The target is a KTSC domain-containing protein from Pluralibacter, and the sequence used may be just one domain of it. The site is a group of beta strands and nearby loops, where hydrophobic side chains lie beside lysines and an arginine.

Target sequence: MEIYANKKGTSGVKAYEIEQDSITVYFKNSSVYLYNASHPGSAVVAEMQKLARRGEGLNDYINQHVKADCFVLKR

The binder is an antibody Fv with this starting sequence: VH: QVQLVQSGAEVKKPGSSVKVSCKASGGNFSRYATSWVRQAPGQGLEWMGWIVPGIGLTHYAQKFQGRVTITADESTSTAYMELSSLRSEDTAVYYCARDEGDGEYWGQGTLVTVSS VL: DIQMTQSPSSLSASVGDRVTITCRASQGILSFLNWYQQKPGKAPKLLIYDASTLQSGVPSRFSGSGSGTDFTLTISSLQPEDFATYYCQQLLDLRPTFGQGTKVEIK

Co-folded model of the target and the binder:
């Protein structure tokens, strides 16, 4: 598990885990979401992985391009 | 509105197994995790494990690893928890629970009594 | 698995008292910690998430603090409806575990 840098300081994303074709995102409100090749798809996951490692823009990208297209591990 | 309805109470002998069902109505059974939590009489809550039905992903508490199996049937929107090698200390109320975007939902609980 | 130890196991208090309950994790969990209230025969109710953030609709007399391994739930002025059992839960990993509970009873 990697801590999200949150360079802007305003993101609700707390941490993430990257696998080959997925990303698990941990939110400050205790929600945990899995994004993979089936939901939302590999291309979107790859962009999410890049943004997660960069530490900014991930939550905005989710809200704008991904929305609820994921699996909810815990909410 | 999500509703979780569990199977009825059971009385079991030590060494046997129990399988508790949890039927969901409403919500998104496939994409949300269903968790199993138990509570022994006069004791606290104990998380057992969860499943995300759409991908078959499971996680189990270390204490129950090897004794618990959690499964799901998407065609009936039903999750199952099976606990094997029962002992008297497994006597508890077993709950299923699911968090959805609009709230946290719990089944009514299933009392499992293990006695010789 | 991460062990969560609550203290005390039970306490007796009067309406208006300030109540503090502590929770200790067996390893660092950052601030991935929730607090729940449970009344007899009812499912648990979320009070606080992310160690210190009050859930919507929860009275402001409830507060949480801490990070790492040591966490505290405080009820600033106990009300009749606050007599219940309180649990902490760690959510650092996908195996969330509860503390053993703290029962708050009428003195």
């Amino acid at each position: 598990m990697e801590i999200y840098a949150n360079k802007k300081g305003t993101s609700g994303v707390k941490a993430y885990e990257i696998e080959q074709d997925s990303i698990t995102v941990y939110f400050k409100n205790s929600s945990v979401y899995l994004y993979n090749a089936s939901h939302p798809g590999s291309a979107v996951v790859a962009e999410m992985q890049k943004l997660a490692r960069r530490g900014e823009g991930l939550n905005d990208y989710i809200n704008q391009h991904v929305k609820a297209d994921c699996f909810v591990l815990k909410r | 509105q999500v509703q979780l309805v569990q199977s009825g109470a059971e009385v079991k002998k030590p060494g046997s197994s129990v399988k508790v069902s949890c039927k969901a109505s409403g919500g998104n059974f496939s994409r949300y995790a269903t968790s199993w939590v138990r509570q022994a009489p006069g004791q606290g809550l104990e998380w057992m494990g969860w499943i995300v039905p759409g991908i078959g992903l499971t996680h189990y508490a270390q204490k129950f690893q090897g004794r618990v199996t959690i499964t799901a049937d998407e065609s009936t929107s039903t999750a199952y928890m099976e606990l094997s090698s029962l002992r008297s200390e497994d006597t508890a109320v077993y709950y299923c629970a699911r968090d959805e975007g609009d709230g946290e939902y719990w089944g009514q609980g299933t009392l499992v009594t293990v006695s010789s | 698995d991460i062990q969560m130890t609550q203290s005390p196991s039970s306490l007796s208090a009067s309406v208006g008292d300030r109540v503090t309950i502590t929770c200790r994790a067996s390893q660092g969990i950052l601030s991935f910690l929730n607090w729940y209230q449970q009344k007899p025969g009812k499912a648990p109710k979320l009070l606080i998430y992310d160690a210190s953030t009050l859930q919507s609709g929860v009275p402001s007399r409830f507060s949480g603090s801490g990070s790492g391994t040591d966490f505290t739930l405080t009820i600033s002025s106990l009300q009749p409806e606050d007599f219940a059992t309180y649990y902490c839960q760690q959510l650092l990993d996908l195996r969330p575990t509860f503390g053993q509970g703290t029962k708050v009873e009428i003195k």

All structures and binding outcomes here are computational estimates, and none has been measured. Numbering is sequential along each chain and follows no antibody scheme. Binder residues are marked VH or VL, and unmarked residues belong to the target. Each design is made from, and compared with, the best one so far, called the template.

Do VH Y32K and VL L94I leave the binder's affinity intact? No, predicted affinity drops. In the template, VH Y32 in CDR-H1 rests against V72 and R75, while VL L94 in CDR-L3 meets Y26, V32 and L73. The edited design has no reliable pose, so its contacts are unknown. A lysine near R75 may be repelled, and isoleucine may fit differently from leucine, but neither edit can be singled out.

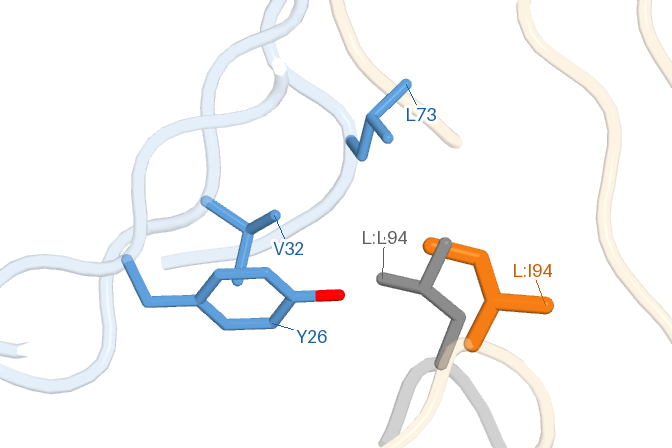
VL L94I is shown near Y26, V32 and L73, with the old side chain gray, the new one orange and target residues blue. In every panel, a dashed line is a polar contact in that particular model; some don't hold up in repeat predictions, and the text doesn't count them.

Does VH V52L hurt binding? Yes, it is predicted to hurt. This CDR-H2 valine lies against F71 and L73, and the leucine design cannot be placed on the target with confidence. Leucine is also hydrophobic but reaches farther, so extra hydrophobic bulk here is apparently not enough to improve this template.

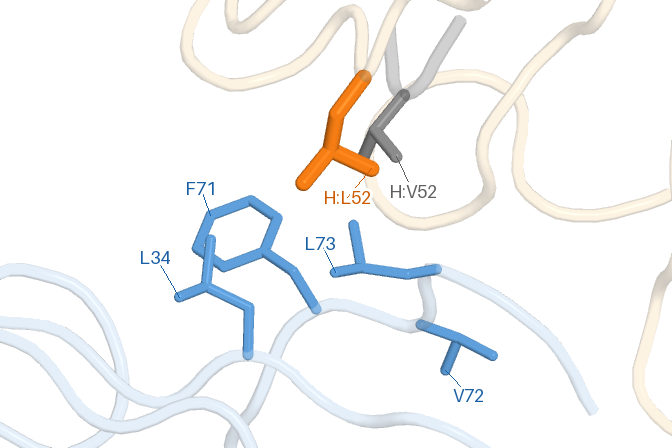
VH V52L is shown with target residues L34, F71, V72 and L73.

May I ask whether VH A33F with VH W50I is bad news for binding? Yes, the prediction is bad news. VH A33 forms a backbone-to-backbone hydrogen bond with V72, and both it and VH W50 touch L73. The edits enlarge one side chain and shrink the other, and no dependable pose results. Phenylalanine might crowd the backbone pairing, though its effect is not isolated.

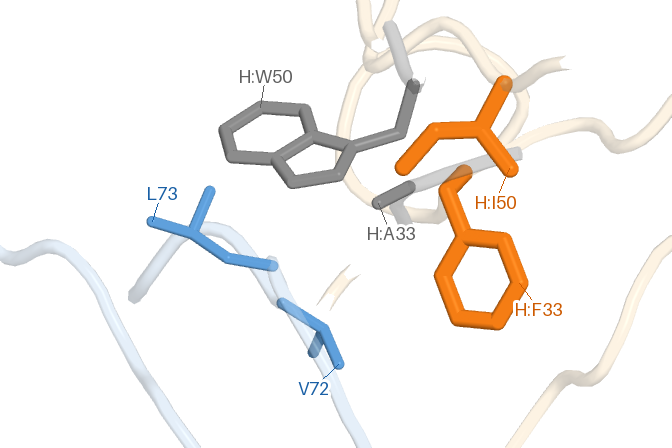
VH A33F and VH W50I appear beside target residues V72 and L73.

Would you say VH G54N hurts or helps binding? It hurts predicted binding. The CDR-H2 glycine only grazes F71, and the edited complex is too uncertain to read, so contacts do not explain the loss. The loop may need a backbone shape that glycine adopts more easily.

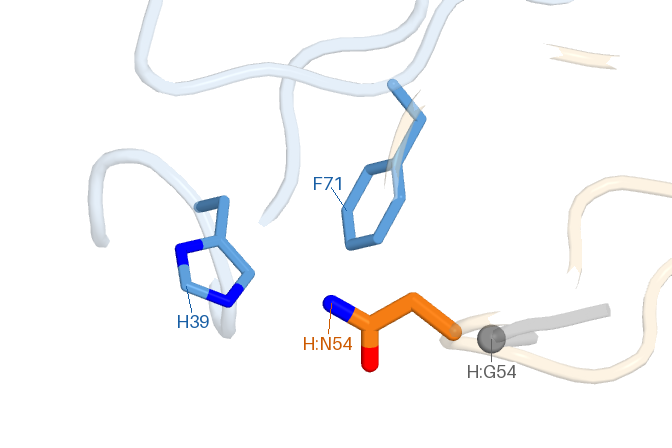
VH G54N is drawn with target residues H39 and F71.

Is affinity intact after VH R31K and VH G101D? Yes, predicted affinity is about the same, and the template stays. VH R31 in CDR-H1 forms a salt bridge with D69, hydrogen bonds to H39 and leans on H39 and F71. Lysine trades these for a hydrogen bond to the A68 backbone and packing against V72, while keeping the backbone pairing with V72. In CDR-H3, VH G101 has a backbone hydrogen bond to R75, which the aspartate scarcely reaches. Gains and losses may roughly cancel.

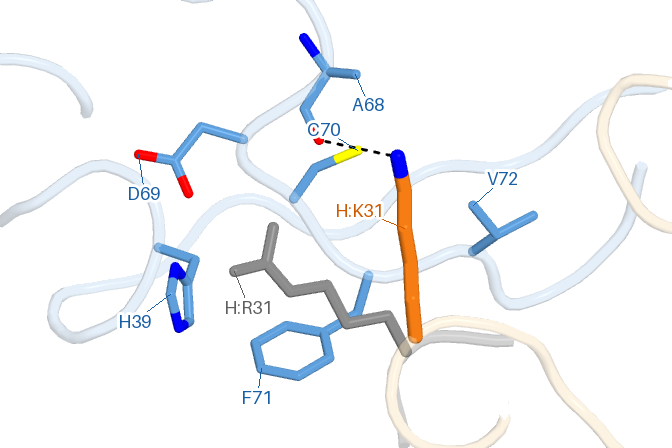
VH R31K is shown among target residues H39, A68, D69, C70, F71 and V72.

Do VH V52Y, VL S31I and VL L94I together hurt binding? Yes, modelled binding weakens. The original residues touch F71 and L73, hydrogen bond to K14, and meet Y26, V32 and L73, respectively. The new contacts cannot be trusted. Tyrosine may be too large and isoleucine lacks serine's hydroxyl, but any of the edits could be responsible.

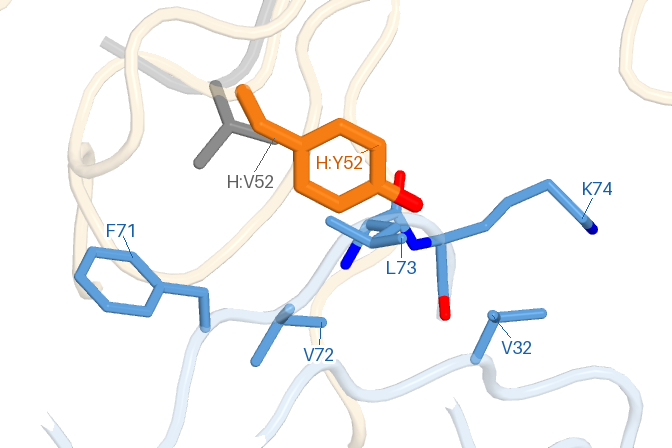
VH V52Y, laid onto the template's pose, is shown with target residues V32, F71, V72, L73 and K74.

Is VH Y32W bad news for binding? Yes, predicted binding is worse. Tryptophan replaces the tyrosine that lies against V72 and R75, and the design finds no convincing pose. Being aromatic seems insufficient here, and the size or shape of tyrosine may matter.

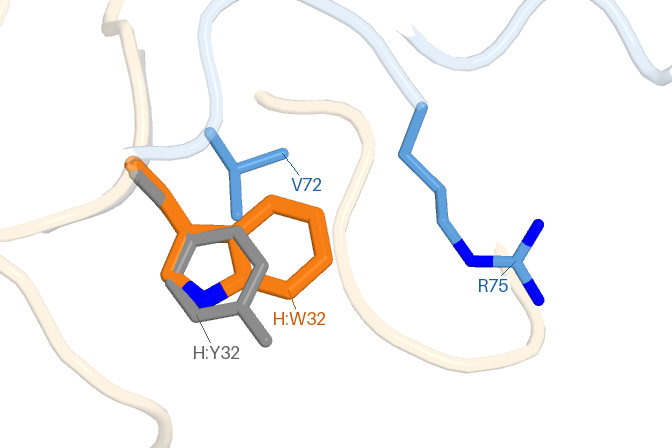
VH Y32W appears beside target residues V72 and R75.

Do VH V52L, VL S31G and VL P96D hurt or help binding? They help in the prediction, and this design becomes the template. VL P96 in CDR-L3 has no lasting target contact, whereas the aspartate forms a salt bridge with K74. VH L52 touches F71 and L73 as valine does. VL G31 gives up serine's hydrogen bond to K14, but the neighboring VL L30 gains a backbone hydrogen bond to that lysine. VL F32 also gains packing against V32, and VL D50 against N29.

The new charge pair and a more adaptable CDR-L1 are both plausible causes. Since VH V52L alone is unfavorable, the gain probably depends on one or both VL edits.

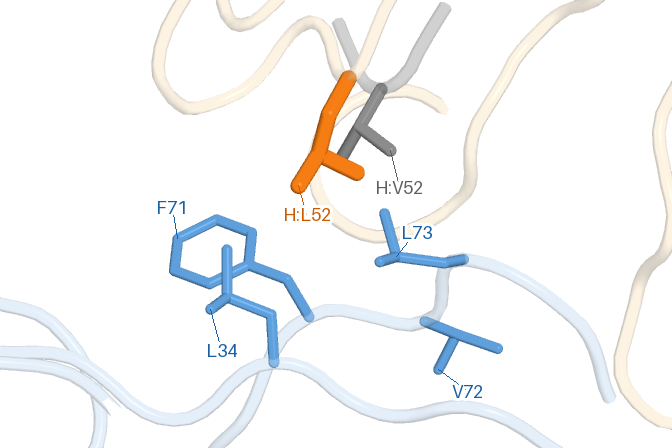
VH V52L is drawn among target residues L34, F71, V72 and L73.

Do VH D99Q and VH D102E leave affinity unchanged? No, predicted affinity actually increases, and both CDR-H3 edits are carried forward. VH Q99 lies against R75 as the aspartate does, and VH position 102 only brushes R75 before and after, so the contacts offer little explanation. R75 ends the target chain as modelled, and a neutral amide might suit its terminal carboxylate better than an acid does, but the edits are not tested separately.

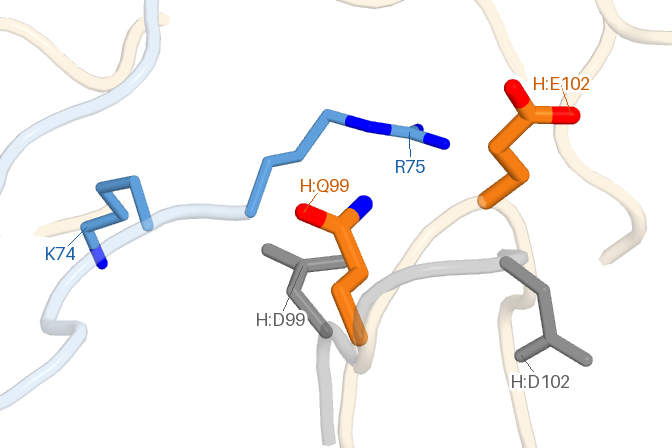
VH D99Q and VH D102E are shown with target residues K74 and R75.

Does VH R31K on its own hurt binding? No, predicted binding is essentially unchanged, and the template keeps arginine. Lysine again gives up H39, D69 and F71, this time bonding to the A68 backbone and resting against C70 and V72. The backbone pairing with V72 persists, while VL L92 loses its contact with Y26. The two arrangements seem about equally useful.

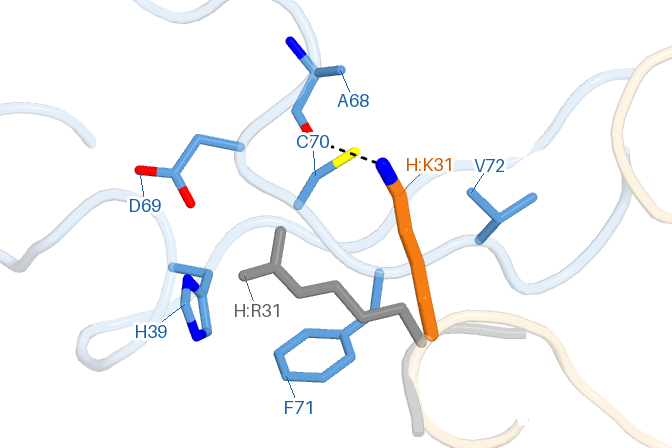
VH R31K appears with target residues H39, A68, D69, C70, F71 and V72.

Might VH R31Y with VL L30Y be bad news for binding? Yes, predicted binding is far worse, with no credible pose. Tyrosine cannot reproduce the salt bridge from VH R31 to D69, although lysine loses that bridge at little apparent cost. VL L30 in CDR-L1 sits against I3 and bonds through its backbone to K14, an arrangement that a large ring could disturb. Either edit may contribute.

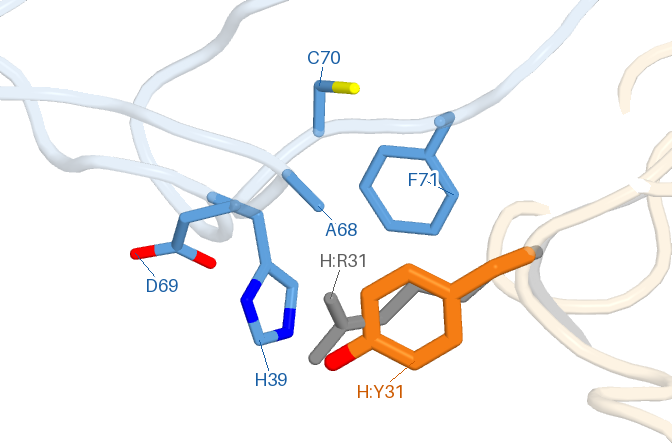
VH R31Y is shown with target residues H39, A68, D69, C70 and F71.

Would you say VH R31K with VH E100Q hurts or helps binding? The pair helps predicted binding, and both edits enter the template. Lysine makes the same exchange as before, leaving H39, D69 and F71 for A68, C70 and V72. Because that edit alone is neutral on the same template, the gain points to VH E100Q, by itself or together with the lysine. Neither glutamate nor glutamine holds a steady target contact here, so any benefit of removing the charge is presumably indirect.

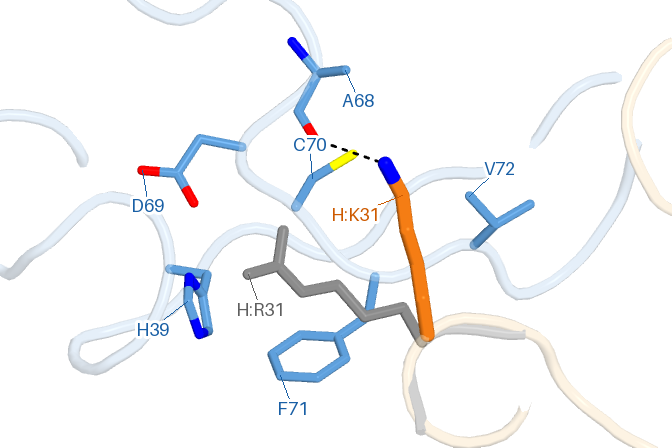
VH R31K is drawn beside target residues H39, A68, D69, C70, F71 and V72.

Does VL Y49F leave affinity intact? Yes, computed affinity is about the same, and the edit is not kept. This framework position lies against R75 with either ring, which suggests that the tyrosine hydroxyl adds little.

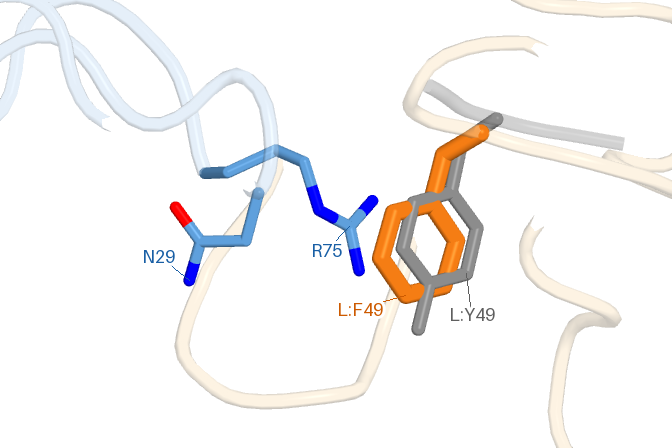
VL Y49F is shown with target residues N29 and R75.

Do VL L30R and VL F32L hurt binding? Yes, they are predicted to hurt it severely. In the template, VL L30 engages I3 and K14, and VL F32 spreads across K14, Y26, S30 and V32. Where the replacements would sit is uncertain. Arginine brings positive charge near K14, and leucine lacks the broad face of phenylalanine, so either could undermine the hold of CDR-L1.

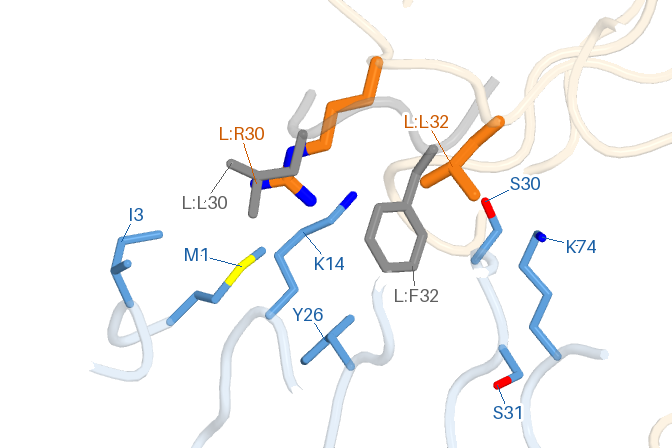
VL L30R and VL F32L appear with target residues M1, I3, K14, Y26, S30, S31 and K74.

May I ask whether VH E104S with VL L30F is bad news for binding? Yes, very bad news in the prediction, and the bound arrangement is unresolved. VH E104 in CDR-H3 has no persistent contact with the target, whereas VL L30 meets I3 and K14. That makes the phenylalanine the likelier cause, although an indirect effect of the serine remains possible.

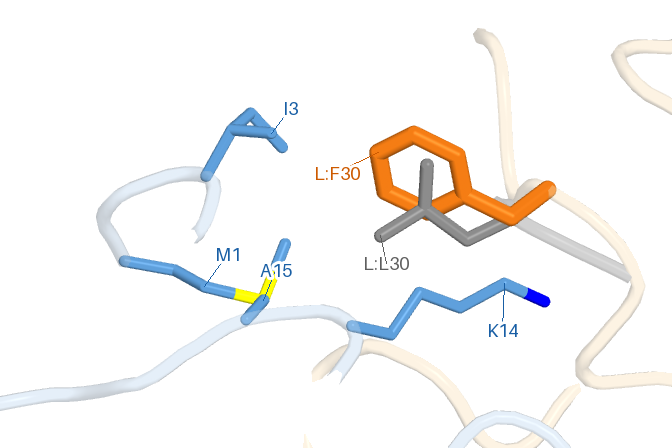
VL L30F is drawn with target residues M1, I3, K14 and A15.

Does VH W50M hurt or help binding? It helps modelled binding and joins the template. The CDR-H2 tryptophan presses against L73, while methionine hardly reaches it, and nearby VH I55 gains contact with L34. Removing the rigid ring may let the loop settle more favorably. The earlier loss with VH W50I does not contradict this, because that design also carries VH A33F.

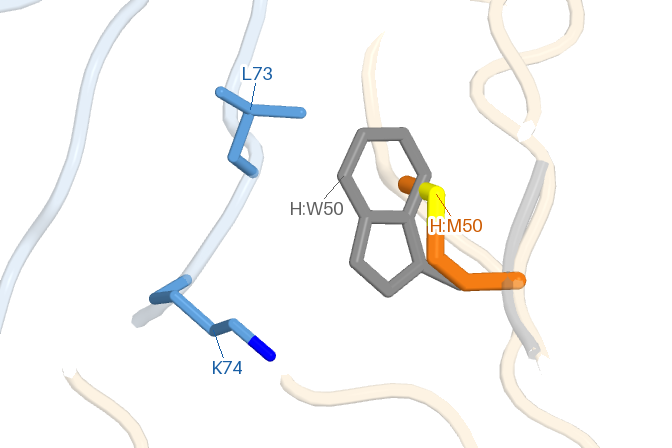
VH W50M is shown beside target residues L73 and K74.

Do VL L30F and VL G31T leave affinity intact? No, predicted affinity drops sharply. Phenylalanine touches I3 and K14 but lacks leucine's backbone hydrogen bond to K14. Threonine makes a backbone hydrogen bond to S30, which glycine only skims. Elsewhere, VH G101 gains a backbone hydrogen bond to R75, and VL L92 loses contact with Y26. The larger residues may shift CDR-L1 at a cost that the new bonds do not repay, though the blame cannot be divided between them.

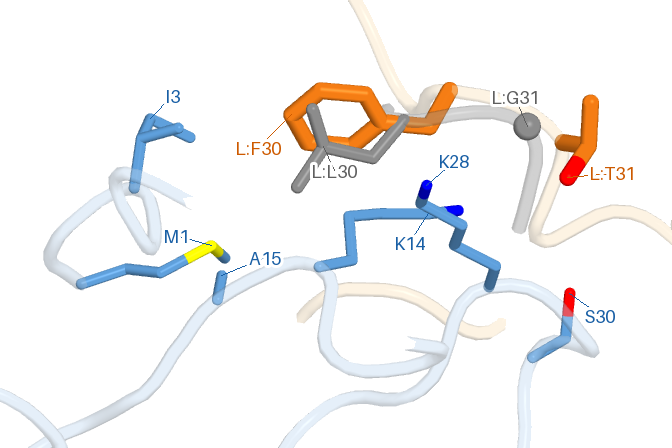
VL L30F and VL G31T appear with target residues M1, I3, K14, A15, K28 and S30.

The best design overall is the template that results from VH W50M. It carries VH R31K, W50M, V52L, D99Q, E100Q and D102E, together with VL S31G and P96D. It is predicted to bind far better than the starting Fv, and its interface is modelled with confidence.

Its sequence is: VH: QVQLVQSGAEVKKPGSSVKVSCKASGGNFSKYATSWVRQAPGQGLEWMGMILPGIGLTHYAQKFQGRVTITADESTSTAYMELSSLRSEDTAVYYCARQQGEGEYWGQGTLVTVSS VL: DIQMTQSPSSLSASVGDRVTITCRASQGILGFLNWYQQKPGKAPKLLIYDASTLQSGVPSRFSGSGSGTDFTLTISSLQPEDFATYYCQQLLDLRDTFGQGTKVEIK

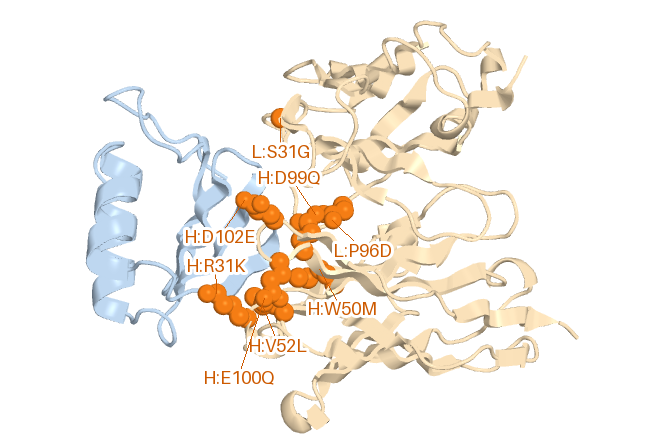
The whole final complex is shown with the target pale blue, the binder pale orange and the side chains that differ from the start as orange spheres.

Against this target, the predictions favor a binder that pairs with the strand from F71 to K74 and covers its hydrophobic side chains. VH K31 and VH A33 bond backbone to backbone with V72, and VH Y32 rests against it. Lysine and arginine serve about equally at VH position 31. Aliphatic side chains at VH positions 52 and 55 cover F71, L73 and L34, although VH L52 is favored only in combination with other edits. Flexible methionine is preferred to tryptophan at VH position 50.

The favored design places acids where they meet a lysine directly, with VL D50 at K14 and VL D96 at K74. In CDR-H3 it has neutral glutamines at VH positions 99 and 100, the first bonding to the R75 backbone, and either tyrosine or phenylalanine at VL position 49 can lie against R75. CDR-L1 does best with VL L30 on I3, a small VL G31 and the ring of VL F32 across K14, Y26, S30 and V32. Leucines at VL positions 91, 92 and 94 add packing against K74, M1, Y26 and L73.

The predictions argue against tryptophan at VH position 32 and asparagine in place of VH G54, each unfavorable alone. They also discourage aromatic or positively charged replacements for VL L30: every design with one fares far worse, though each carries another edit as well.